User: A histidine sits on a helix of my target, eukaryotic translation elongation factor 1 epsilon-1, facing a 66-residue minibinder with two helices.

Target: MAAAAELSLLEKSLGLSKGNKYSAQGERQIPVLQTNNGPSLTGLTTIAAHLVKQANKEYLLGSTAEEKAIVQQWLEYRVTQVDGHSSKNDIHTLLKDLNSYLEDKVYLTGYNFTLADILLYYGLHRFIVDLTVQEKEKYLNVSRWFCHIQHYPGIRQHLSSVVFIKNRLYTNSH

Starting binder: SGEEEAEIQAEIEELRDAIQLTRDFIRRQRRKARRKGGRERAHALQAIKNLQEVLAYLKRELRKLQ

Co-folded model of the target and the binder:
């Protein structure tokens, strides 16, 4: 998903009514947002944090200093490990590590839904949609988390829903 | 219309998937809480509490469609 399209999706998930205009910078098409009374904002993470504050939902950046640090780590993980320059061959290593991390966590920070969950869900969607049933079973904790986030209020929107339980795929044929 | 009913039925099944995965995860955390002590048990118990809230939410969304 192009960065400008994802940021528009994030605006809607946050309840922002006016769309911003985003430009792209350089070969990697890094998003840029021109603010009304300040410097331009560059990068998915910086712009997303700005949108969260604009929506008056700053709790999505974390409530404690520890949660804020964890959110920031996952936002950087999204940009450095999930986006653009990563090969498809590395996605299964990423999913294995994420699956281990989520073994005892409801959300990426543990117990609270944050911007990290939103942006990682959007960043992983193109990979999760293409998983086989066997791969979804292998990454069971990722599957549970992703399935939960795709049903979280206002998050999935027009994105395709991913099917996780294989028995449902065949029961409707009868 | 038949197309609208098919879309609603698909959403119902997707919510049932989410509910089942959430229940399965609760079950796994309950097993962990019985086997572990200390911080691991405390984390499992807190995860169960949060997952019960998620489950309640998903069930409410399902009821809106039924």

Advisor: That is the target's H151, which the binder's E14, L15, A18, Y57 and L58 surround. Every structure and binding outcome here is computed, and none rests on experiment.

User: What's the binder replacement E14K likely to do to binding?

Advisor: Likely diminish it greatly. On the first helix, E14 hydrogen-bonds to the target's H151 backbone and to S161. With lysine, no reliable complex emerges, perhaps because a positive charge suits neither those bonds nor the target's nearby arginines.

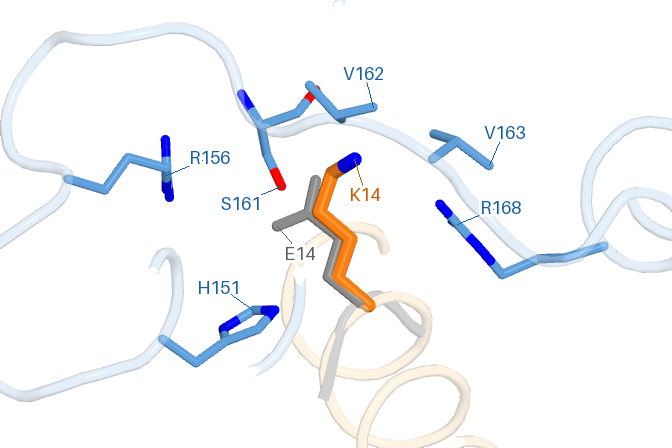
E14K, overlaid on the earlier pose near H151 and S161, with the old side chain gray, the new one orange and target residues blue. In every panel, a dashed line is a polar contact in that particular model; the discussion ignores those that don't recur across predictions.

User: Would one expect Q29R to bind less well than the current lead, the starting design?

Advisor: Yes, much weaker binding is predicted. Q29, further along that helix, hydrogen-bonds to the backbone of the target's E103. Arginine leaves the binder's placement uncertain and may be too long here.

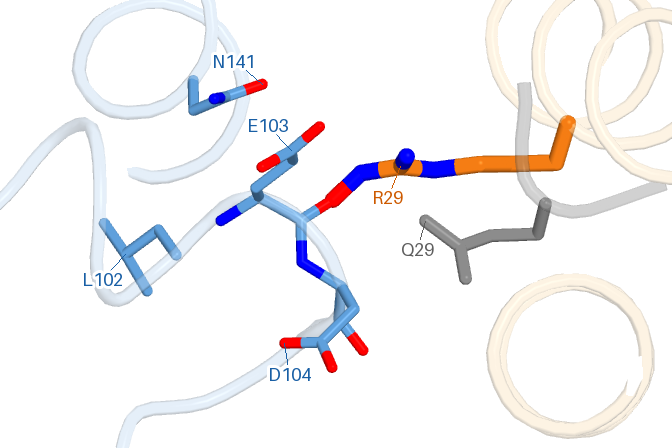
Q29R beside the target's E103 and D104.

User: Does K59Q, on the second helix, push predicted affinity up or down?

Advisor: Up, by prediction, so it joins the current lead. Neither side chain keeps contact with the target. The binder's L21 newly reaches the target's I165, but the contacts offer no direct explanation.

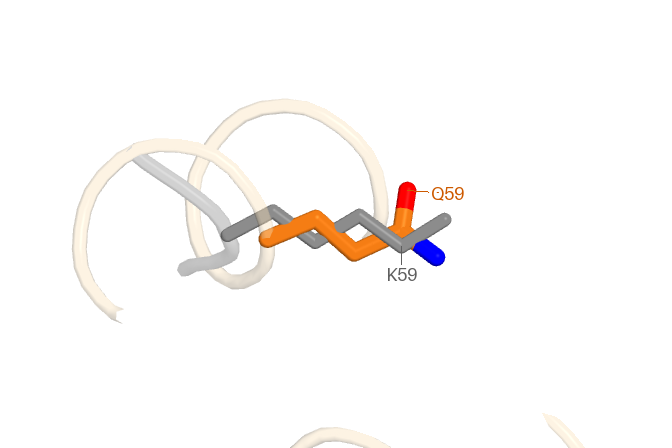
K59Q, with no target residue close enough to draw.

User: What's Q29R likely to do with Q59 present?

Advisor: Likely weaken binding sharply again. Glutamine bonds to the target's E103 backbone and rests against D104, whereas arginine yields no dependable arrangement. Acidic neighbours apparently don't guarantee a home for a positive charge.

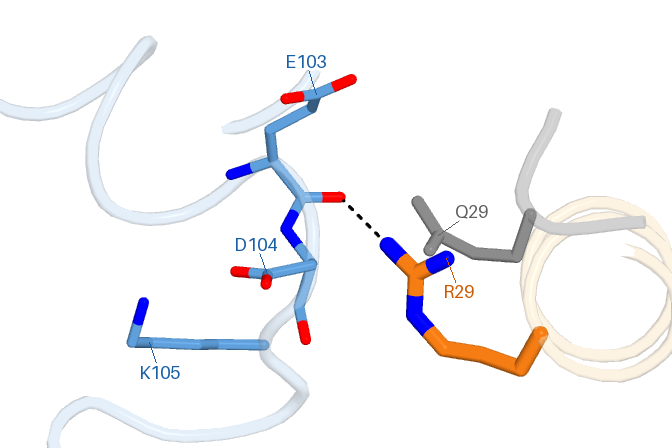
Q29R near the target's E103, D104 and K105.

User: Would one expect E13D, E14D and A47L together to bind less well?

Advisor: No, far better binding is expected, and all three carry forward. Position 13 stays free of lasting contact, and D14 keeps the hydrogen bonds to the target's H151 and S161. On the second helix, A47 only grazes the target, while leucine lies against D104, K105, V106 and Y111. The binder's H43 also engages D104 and Y111, though K32 loses its salt bridge to D104. Better filling is plausible, but no replacement can be credited alone.

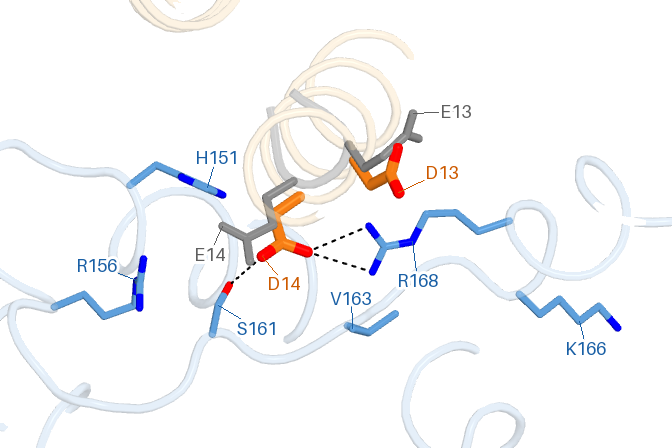
E14D and E13D near the target's H151, S161 and R168.

User: Your opinion on F25W: predicted affinity up or down?

Advisor: Far down, as modelled. F25, on the first helix, lies against the target's E103, K105 and R144. Tryptophan keeps only R144, and the binder's Q29 loses its hydrogen bond, suggesting the larger ring fits awkwardly.

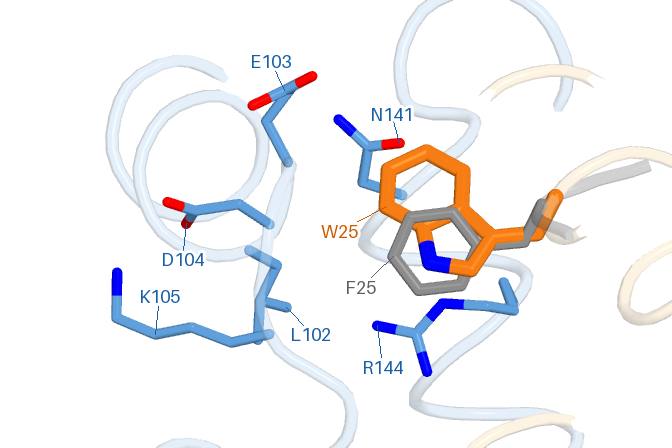
F25W among the target's E103, K105 and R144.

User: What's D17Y likely to do?

Advisor: Likely diminish binding. D17, also on the first helix, touches the target's I165, and tyrosine adds F164. However, the binder's D14 loses its bond to H151, and L21 leaves C147 and F164. The ring may displace its neighbours.

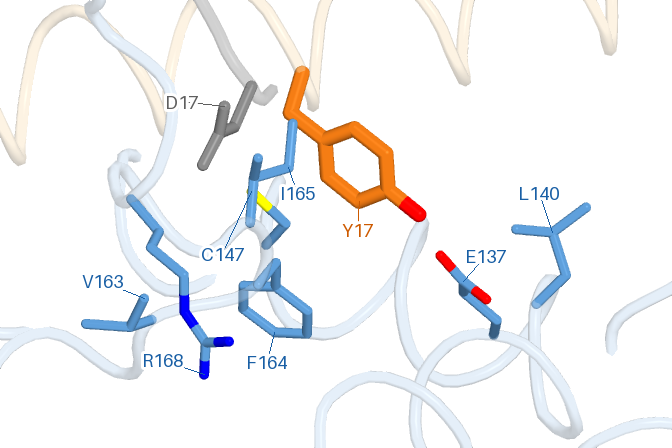
D17Y beside the target's F164 and I165.

User: Is the D17L candidate predicted to bind less well than the current lead?

Advisor: Yes, much weaker binding is predicted. Leucine also adds the target's F164, with the same losses at the binder's D14 and L21. Hydrophobic bulk here seems to cost more than it brings.

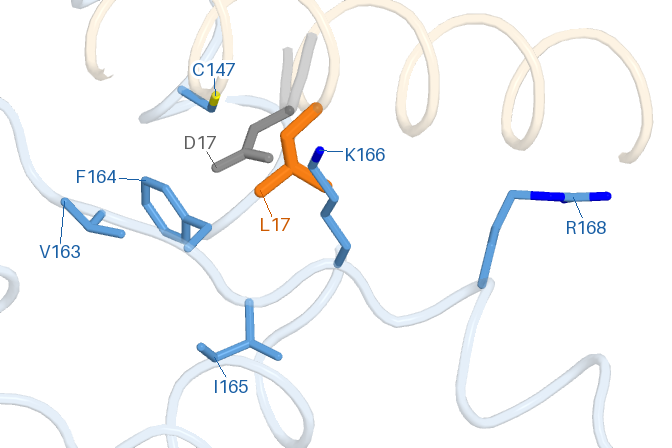
D17L beside the target's F164 and I165.

User: Which way does E11Y push the computed affinity?

Advisor: Down, in the prediction. Early in the first helix, E11 just brushes the target's R156, while tyrosine leans on H151. That contact doesn't explain the decline, though losing a negative charge near arginine might.

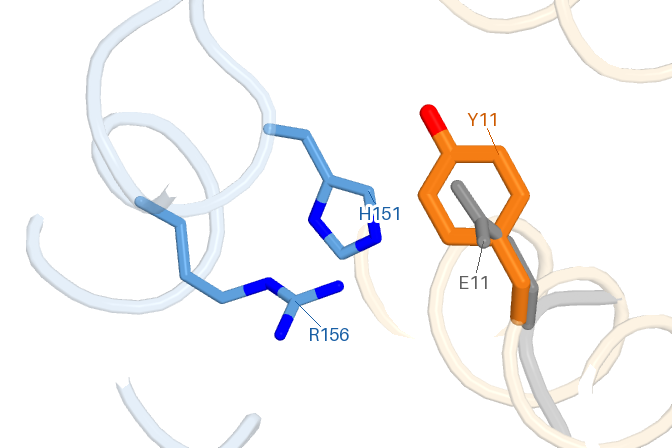
E11Y near the target's H151 and R156.

User: What's L15W likely to do?

Advisor: Likely enhance binding, and W15 enters the current lead. Both side chains rest on the target's H151, and the binder's A18 now touches it too. The broad indole ring probably covers the histidine better.

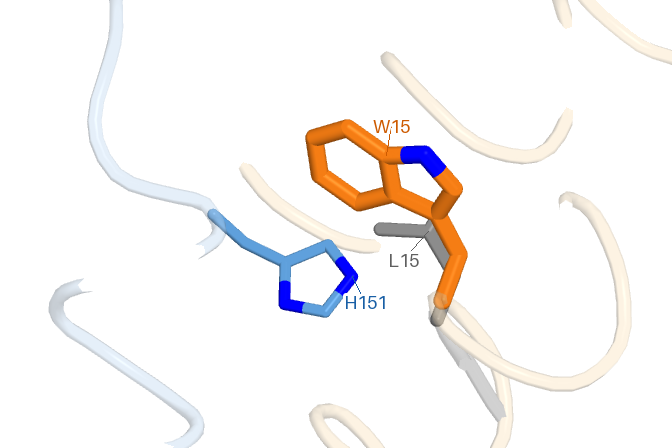
L15W beside the target's H151.

User: Would one expect Q29N to bind less well?

Advisor: Yes, weaker binding is expected. The hydrogen bond to the target's E103 backbone disappears, although the binder's R28 gains one to N141. Asparagine is probably too short, so with arginine also disfavoured, glutamine's reach seems to matter.

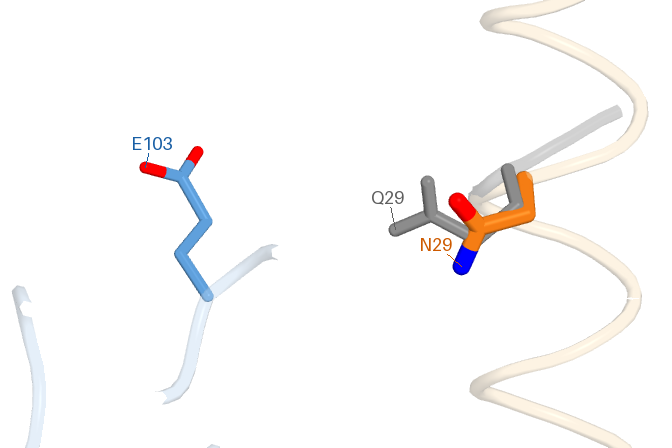
Q29N near the target's E103.

User: Does F25I move the modelled affinity up or down?

Advisor: Neither direction, the prediction suggests, so F25 stays. Isoleucine keeps the target's R144 and trades E103 and K105 for L140. Other contacts shift both ways, and an aromatic ring appears optional.

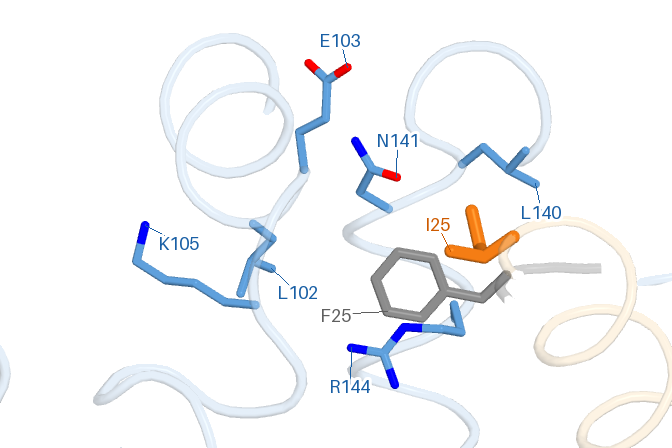
F25I near the target's L140 and R144.

User: What are D13E, A18P and Y57A together likely to do?

Advisor: Likely little, leaving the current lead unchanged. Position 13 remains peripheral, and proline adds the target's C147 to alanine's H151 contact. On the second helix, removing Y57 forfeits a hydrogen bond to H151's backbone and contact with P153. Gains and losses may cancel.

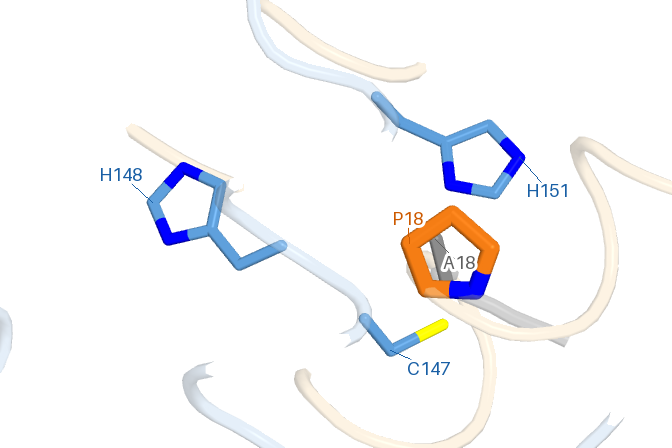
A18P beside the target's C147, H148 and H151.

User: Would one expect F25W, V54Y and Y57D together to bind less well?

Advisor: Yes, far weaker binding is predicted. W25 now spreads over the target's E103 to V106 and R144, and Y54 adds a hydrogen bond to H148, which valine only touches. D57 loses H151 and P153. F25W is unfavourable alone, but blame here can't be apportioned.

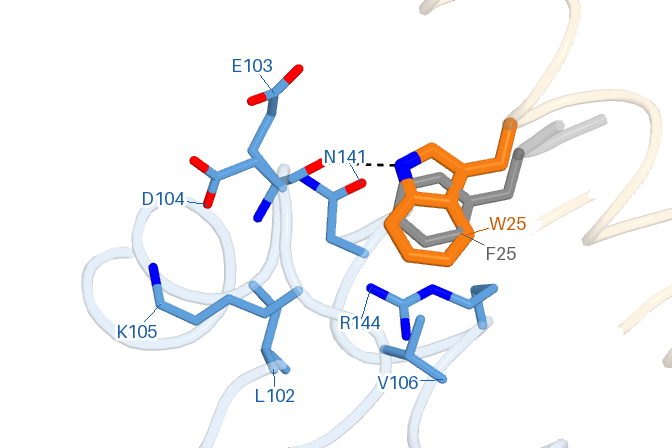
F25W near the target's E103, V106 and R144.

User: And D17N: predicted affinity up or down?

Advisor: Neither, as computed, so D17 remains. Asparagine keeps touching the target's I165 and bonds to its backbone, while the binder's D14 loses the salt bridge it has with R168 in the current lead. Being small and polar seems more important here than being charged.

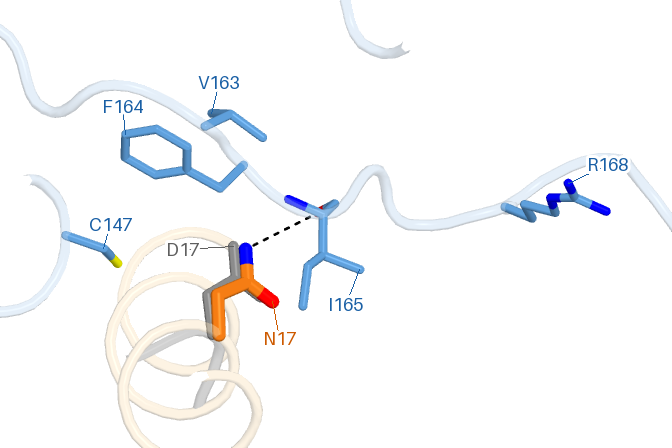
D17N near the target's I165 and R168.

User: What's F25D likely to do?

Advisor: Likely diminish binding. Aspartate forms a salt bridge with the target's R144 but gives up E103 and K105, and the binder's H43 no longer rests against D104 and Y111. Since isoleucine is tolerated, nonpolar surface is probably what's missed.

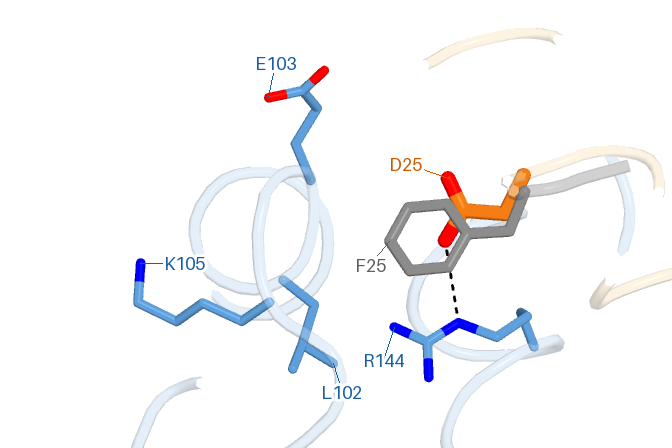
F25D near the target's E103 and R144.

User: Would one expect W15T, D17Q and F25Y together to bind less well?

Advisor: Yes, much weaker binding is expected. T15 scarcely reaches the target's H151, and the binder's D14 loses R168. Yet Q17 gains backbone hydrogen bonds to V162, F164 and I165, and Y25 bonds to R144 and the L102, E103 and K105 backbone. Uncovering the histidine may outweigh these, though no replacement is isolated.

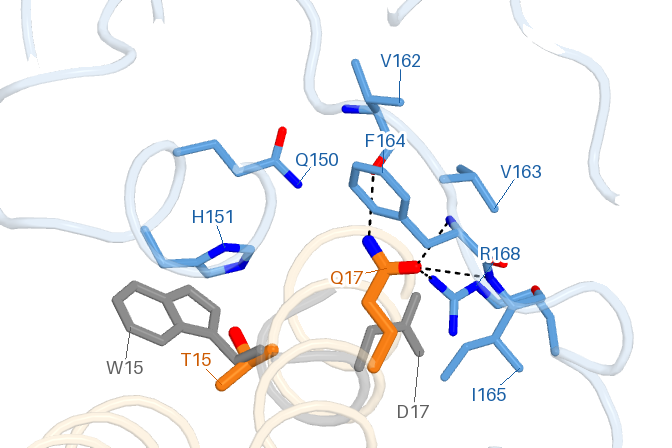
D17Q and W15T near the target's H151, F164 and I165.

User: Which candidate is best overall, and what does this target want?

Advisor: The best carries E13D, E14D, L15W, A47L and K59Q. It is predicted to bind far better than the start, with a confidently modelled interface.

Final binder: SGEEEAEIQAEIDDWRDAIQLTRDFIRRQRRKARRKGGRERAHALQLIKNLQEVLAYLQRELRKLQ

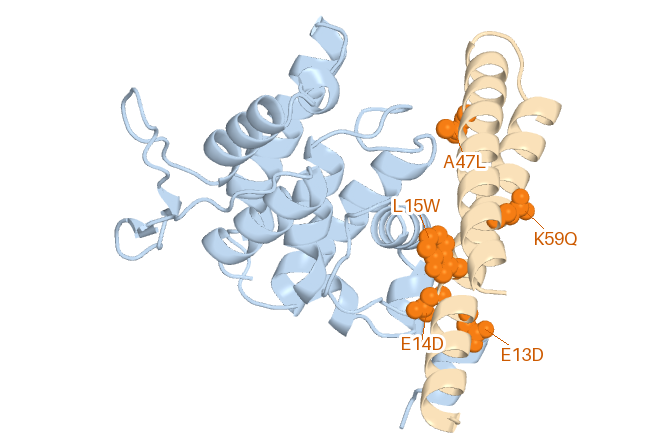
The final complex, target pale blue and binder pale orange, with side chains that differ from the start as orange spheres.

Around the target's H151, the predictions favor a broad aromatic at binder position 15 and an acidic residue at 14, which also reaches S161 and R168. Beside I165, they favor a small polar residue at 17, with L21 lying across R144, C147 and F164. Near E103 and R144, they favor phenylalanine or isoleucine at 25 and glutamine at 29. On the second helix, H43 and L47 meet D104 and Y111, though leucine's benefit is seen only in combination.

They disfavor lysine at 14, tyrosine at 11, leucine or tyrosine at 17, tryptophan or aspartate at 25, and arginine or asparagine at 29. Extra contacts alone don't ensure better predicted binding, especially when neighbouring residues lose theirs.